The target is the NinB protein, or possibly one domain of it. Its site is largely helical and rich in arginine and lysine, with a few nonpolar and aromatic side chains among them.

Target sequence: MSERIFRINEQAGLRAAFLAAWNLAGGMIGKAKHGLEIVVRPMKEKRSVAQNRRYHALIRELSAIAWLDGRQYSKEAWHEWAKQEFIGWEDLPNGQRRGISTTTLSIEDFGNYMTQIEQWAASNGWPLMMEHAA

The starting design is a 72-residue minibinder: MSKEELISFMIDGFALLAHWEEKGPIANEKEYEYSKALFNRMKNAGLTKSDDPDLYITYESIEAQIFLYEHP

The two are predicted to dock like this:
Amino acid sequence: MSERIFRINEQAGLRAAFLAAWNLAGGMIGKAKHGLEIVVRPMKEKRSVAQNRRYHALIRELSAIAWLDGRQYSKEAWHEWAKQEFIGWEDLPNGQRRGISTTTLSIEDFGNYMTQIEQWAASNGWPLMMEHAA
Amino acid sequence: MSKEELISFMIDGFALLAHWEEKGPIANEKEYEYSKALFNRMKNAGLTKSDDPDLYITYESIEAQIFLYEHP
């Protein structure tokens, strides 16, 4: 019998992981000679659902609080701007630019990218409070 | 929102989170359409943090996955 791993990155994933483990254990308990063992240990850092949720909240908050030249911009616009500013961009045939995809970033670089956005926003008078939206 | 509807969202939403944690982010159009449909059902049902805080975090996570699939 081989080890099964269920990964949890945030509180909401806790129930899903334990439900999956419960279903697996229910099928195994009568067959395991010495019973079963459940191990809970810290996971290695990786780009995760939690990082993506944090990023989306960051961009959404920026779209809600930042007023630039008398207007607000959508989260889509801020996302595109942030990619071009802090990741990079490529030219398109019509002279337009497209920000380099966030999917090209490592876990560490994605974290640094989010920090750069937070620092930039704060320097412009928009400190982002990321625990909760609004 | 009925208790039955809330439980249904928990089952579907928590399963979707578990899938992404194991297999990675939304990978294709079929996953994307499923995620949008579930998100919109939760939204139209008026899901709030007070209904279930873990489900609401799940709801926000689904929204984020959709956003980054549309705008990588």

At the outset, the binder's third helix supplies most of the interface. Its E60 and E63 pair with basic target residues, and F67 lies against target H56, K75, E76 and H79. From the first helix, W20 and E21 rest on target V49. All structures and binding effects described here are computed, and none is measured. Each round edits the best design so far, called the reference, and is judged against it.

The first round makes the edit P25D, which is computed to be favorable. The proline, in a binder loop, has no stable partner on the target, whereas aspartate hydrogen bonds to target N52. A carboxylate is a good acceptor for an asparagine amide, and this bond probably outweighs the loss of packing between binder D54 and target A12. The variant becomes the reference.

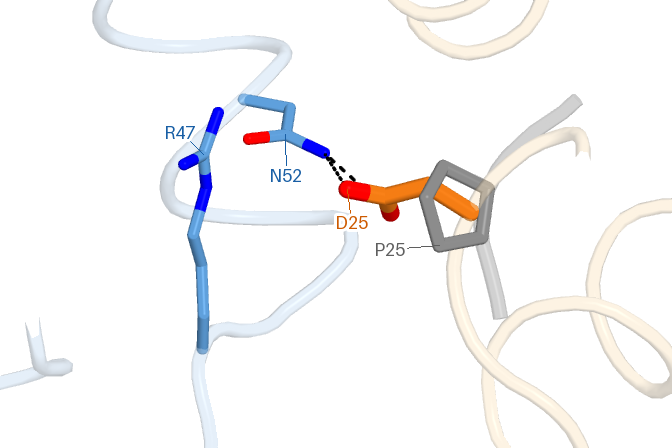
P25D beside target R47 and N52, with the old side chain in gray, the new one in orange and target residues in blue. Throughout, dashed lines are the polar contacts of just the one model drawn; some don't hold up in repeat predictions, and the text doesn't count them.

Round two combines I57V, F67I and P72R, and is computed to be strongly unfavorable. In the reference, I57 leans on target R53, F67 covers the patch around target H56 and H79, and the backbone of the terminal P72 bonds to target K83. The variant cannot be placed reliably on the target. Losing the aromatic ring or adding positive charge near a lysine could be responsible, but the effects cannot be separated. None of the edits is kept.

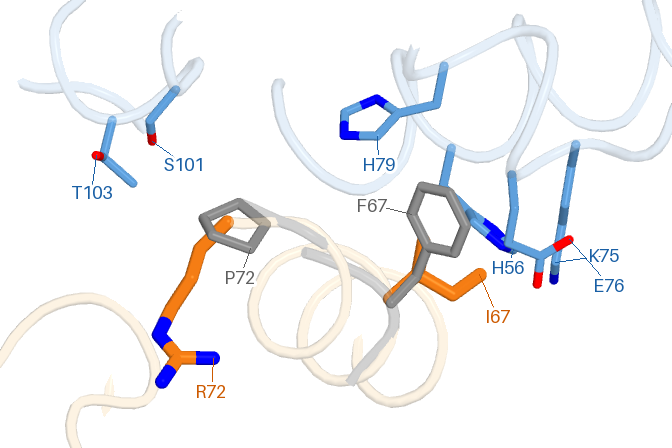
F67I and P72R, with the variant laid onto the reference pose, near target H56, K75, E76, H79, S101 and T103.

G24Q, in round three, is computed to be unfavorable and is dropped. The loop glycine only grazes target K46, and glutamine only grazes target N52, while the neighboring D25 loses its bond to that asparagine. Glycine may allow a loop shape that positions the aspartate well.

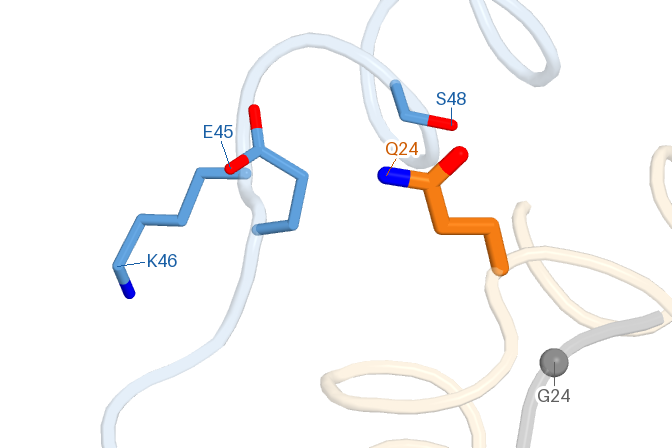
G24Q with target E45, K46 and S48.

Round four tries Q65L in the third helix, an edit computed to be unfavorable. Glutamine sits at the fringe of target V49 and N52. Leucine presses more closely on N52, but the hydrogen bond from binder D25 disappears. Nonpolar contact with an amide seems a poor exchange for that bond, and Q65 stays.

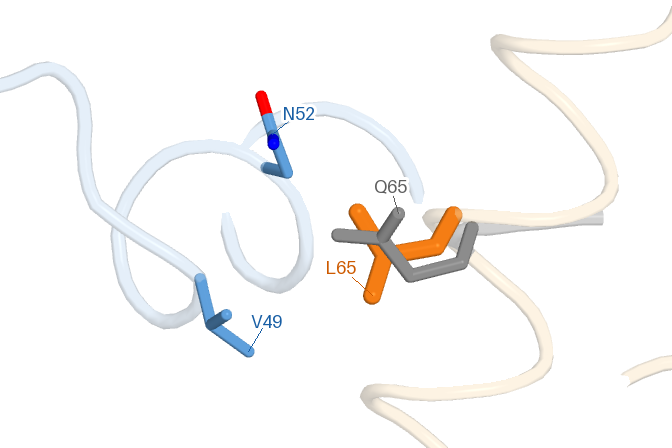
Q65L with target V49 and N52.

In round five, P72Q is computed to be neutral. The pose shifts, and the terminal residue trades its backbone bond to target K83 for backbone bonds to target S101 and T102, while binder H71 takes over K83. The rearrangement brings no predicted advantage, so the reference is unchanged.

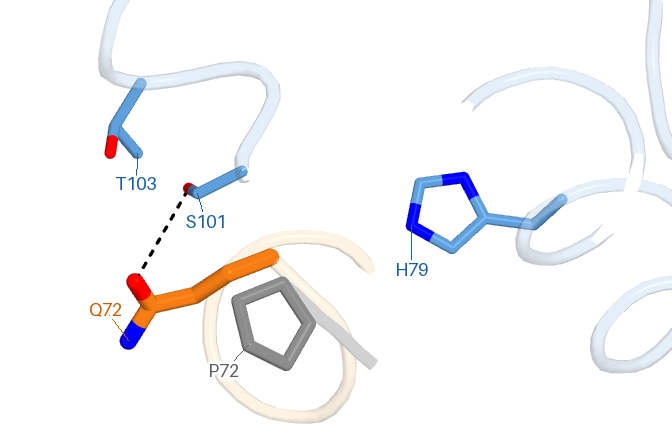
P72Q with target H79, S101 and T103.

Round six introduces K23Y in the first helix, and the edit is computed to be favorable. Lysine skims target K46, and tyrosine makes only light contact with target R7 and K46. Elsewhere, binder E21 regains hydrogen bonds with target K46 and V49, and binder E60 recovers its salt bridge to target R53, although binder S61 loses a bond to that arginine. Removing a positive charge from basic surroundings may help the binder settle. Y23 is carried forward.

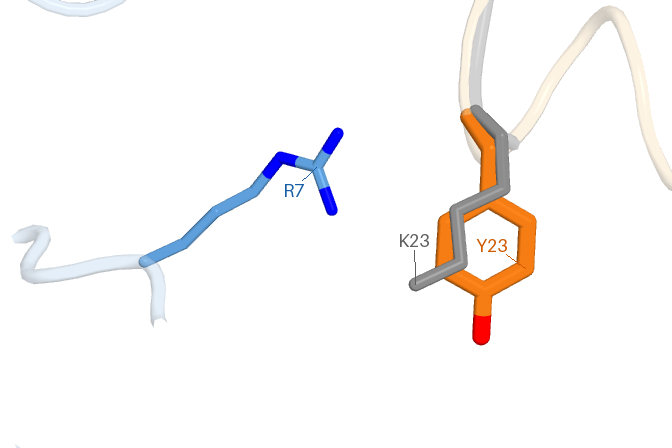
K23Y beside target R7, with the old binder laid onto the new pose.

Q65S, the edit in round seven, is computed to be unfavorable. The shorter serine retains faint contact with target N52 but none with V49, which also loses packing from binder L17 and a backbone bond from binder E21. Taken with the leucine result, this suggests that both the length and the polarity of glutamine matter. Q65 remains.

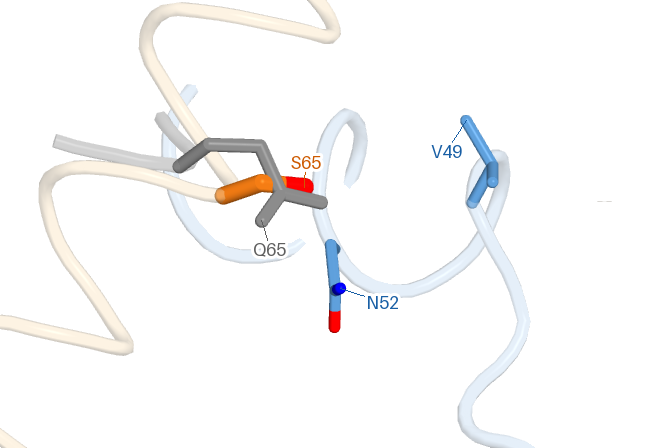
Q65S with target V49 and N52.

Round eight brings W20Y, G24D and F67Q, together computed to be unfavorable. Position 20 swaps packing on target V49 for a backbone bond to target K46, and D24 reaches target I5. Q67 keeps only H56 from the target patch that phenylalanine covers. Binder D25 turns from target N52 to K46, and binder L68 leaves target Y55. New polar contacts apparently fail to repay the lost packing, though no single edit can be blamed, and the set is discarded.

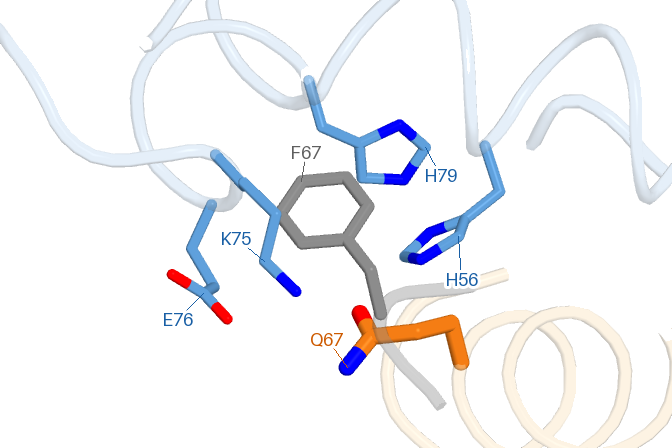
F67Q with target H56, K75, E76 and H79.

In round nine, D25G, E63W and Q65L are jointly computed to be unfavorable. Glycine gives up the hydrogen bond to target N52, against which L65 now rests. Tryptophan lies on target H56 and R60 but cannot replace glutamate's salt bridges to target R60 and K75. Stripping acids from a basic site is a plausible cost, although Q65L is already unfavorable alone. The reference stands.

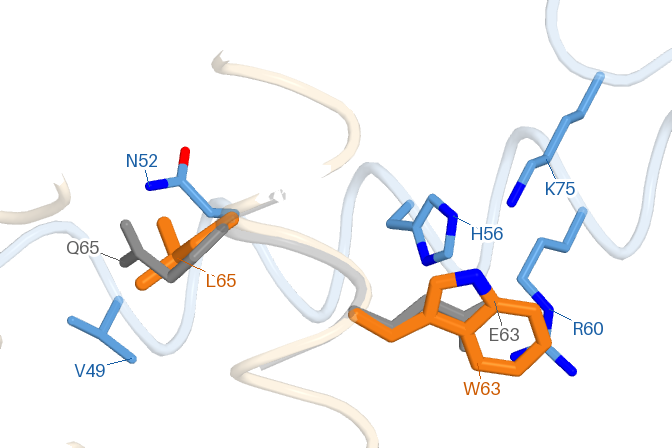
E63W and Q65L near target V49, N52, H56, R60 and K75, with the old binder laid onto the new pose.

Round ten tests F67H alone, and it is computed to be unfavorable. Histidine still meets target H56 and H79 but loses K75 and E76. Binder Y23 and Q65 gain contacts, while binder E21 loses its bond to target V49. The larger, nonpolar phenyl ring probably spans the patch better, covering the hydrocarbon stems of the charged side chains. F67 is retained.

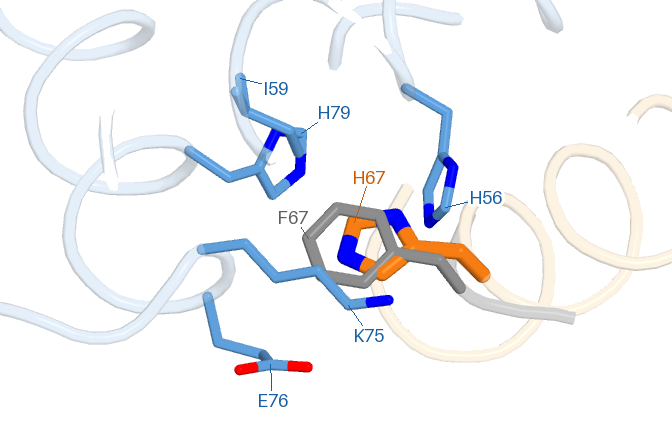
F67H with target H56, I59, K75, E76 and H79.

H71Y, in round eleven, is computed to make no appreciable difference. In the binder's tail, either ring rests on target E76, and the bond to target H79 comes from the backbone, which both residues share. Binder E21 loses its bond to target V49 without evident cost. The edit is not adopted.

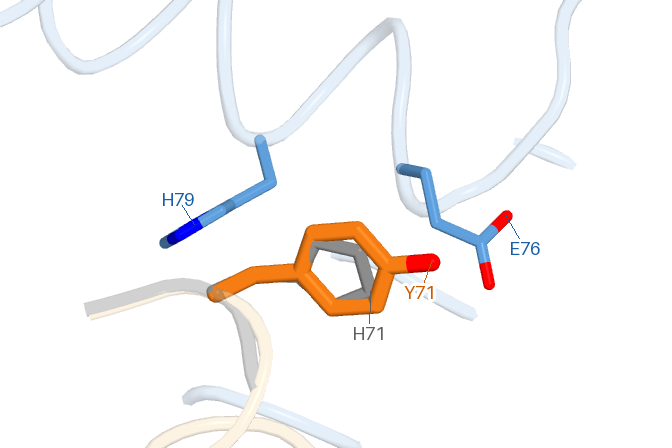
H71Y with target E76 and H79.

Round twelve joins L17K, A64L and F67A, a set computed to be strongly unfavorable. No dependable pose emerges, so only the old contacts offer clues. Lysine puts a charge where leucine meets target V49, leucine adds bulk where alanine fits against target N52 and H56, and F67A removes the ring. Any of these could disrupt the fit, and all are rejected.

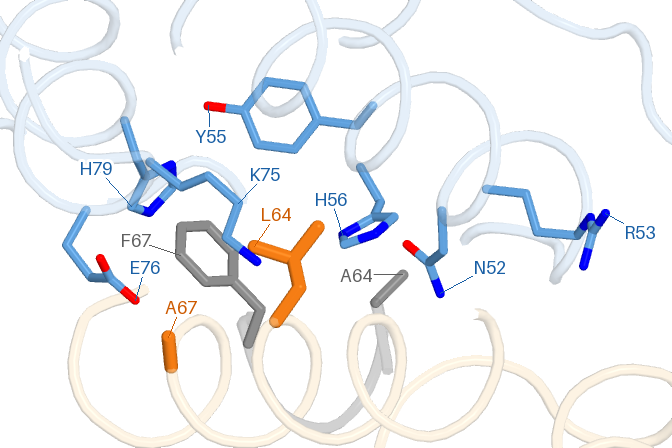
A64L and F67A with target N52, R53, Y55, H56, K75, E76 and H79.

E21Y, I57L and L68H make up round thirteen and are computed to be unfavorable. Y21 stays against target V49 but lacks the reference's hydrogen bonds there and to target K46. L57 contacts target R53 as isoleucine does, while H68 gains a bond to target R47 and loses target Y55. Binder E60 also loses its salt bridge. The losses presumably outweigh the gains, and the reference holds.

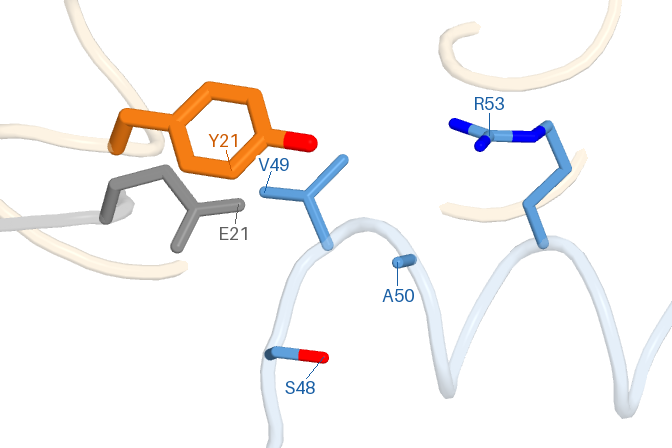
E21Y with target S48, V49, A50 and R53.

Round fourteen applies K30E, I57E and H71F, and the combination is computed to be favorable. In the second helix, E30 hydrogen bonds to target S2, where lysine has no lasting contact. E57 preserves the packing on target R53 and adds a salt bridge, as binder E60 gives up its own. F71 repeats the contacts of histidine. Binder S61 and Q65 also gain bonds to target R53 and N52, respectively, and binder D25 settles against target R47. Better charge matching is a likely explanation, though no edit is isolated. All three enter the reference.

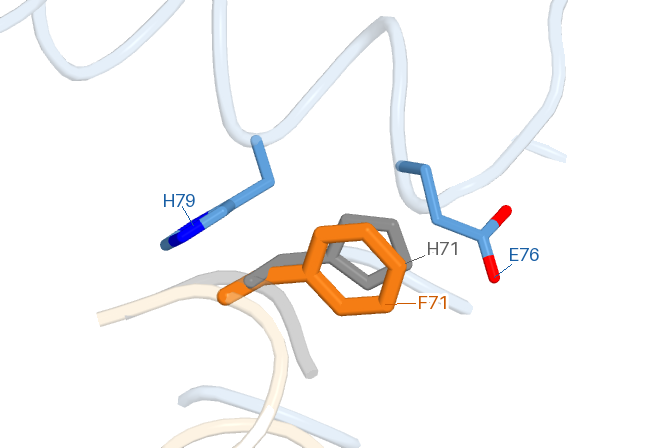
H71F with target E76 and H79.

In round fifteen, Y23K, M42F and S61N are computed to be unfavorable as a group. Y23 by now lies against target R7, and lysine replaces this with glancing contacts. Position 42 has no consistent target contact in either form. N61 keeps the bond to target R53 and reaches target V49, which binder L17 leaves. Round six points to the returning lysine as a likely contributor. These edits are set aside.

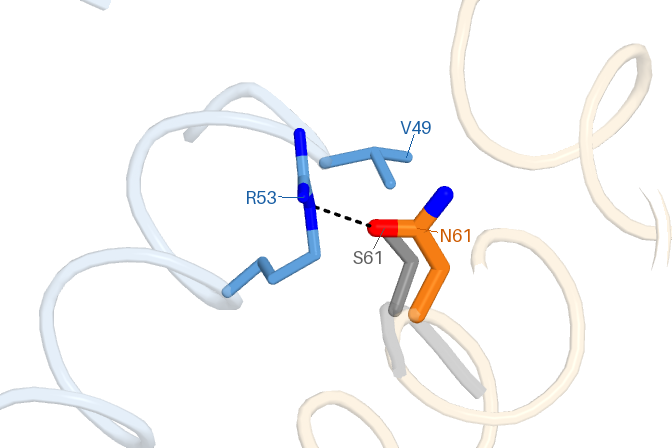
S61N with target V49 and R53.

Round sixteen repeats P72Q on the current reference, where it is computed to be unfavorable. Glutamine again bonds to target S101 and T102, and target K83 passes to the backbone of binder residue 71. Binder D25 loses its packing on target R47, but the contacts do not clearly explain the difference from round five. Proline stays.

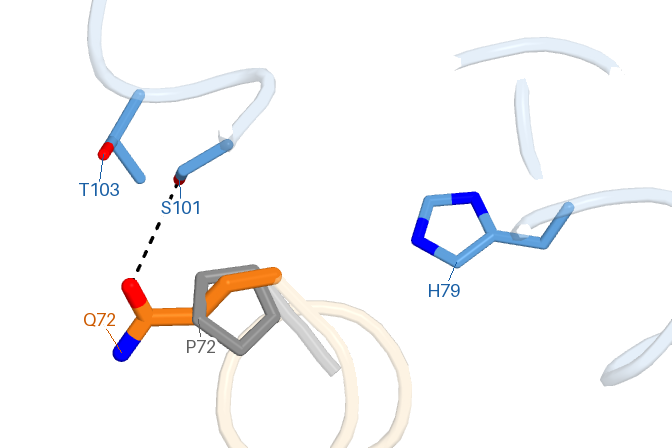
P72Q with target H79, S101 and T103.

The best design is that of round fourteen, carrying K23Y, P25D, K30E, I57E and H71F. It is computed to be far more favorable than the start, and its interface is predicted with confidence.

Final sequence: MSKEELISFMIDGFALLAHWEEYGDIANEEEYEYSKALFNRMKNAGLTKSDDPDLYETYESIEAQIFLYEFP

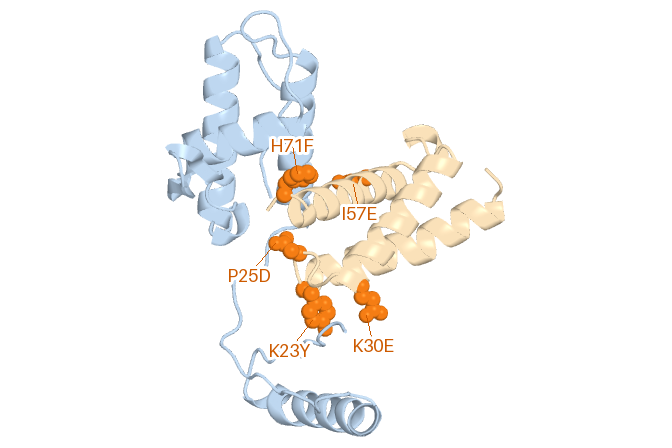
The final complex, with the target in pale blue, the binder in pale orange and side chains that differ from the start as orange spheres.

Against this target, the predictions favor a binder whose third helix combines acidic side chains with close nonpolar packing. Glutamates at 57, 60 and 63 face target R53, R60 and K75, and phenylalanine at 67 spans target H56, K75, E76 and H79. Aspartate at 25 and glutamine at 65 serve target N52, with glycine preferred at 24 and tyrosine at 23 beside target R7. Support for a small residue at 64, leucines at 17 and 68, and glutamate at 30 comes only from combined edits, while position 71 accepts several aromatic rings. The predictions disfavor smaller or more polar residues at 67, lysine at 23, and edits that add contact at the expense of the hydrogen bond from binder D25 to target N52.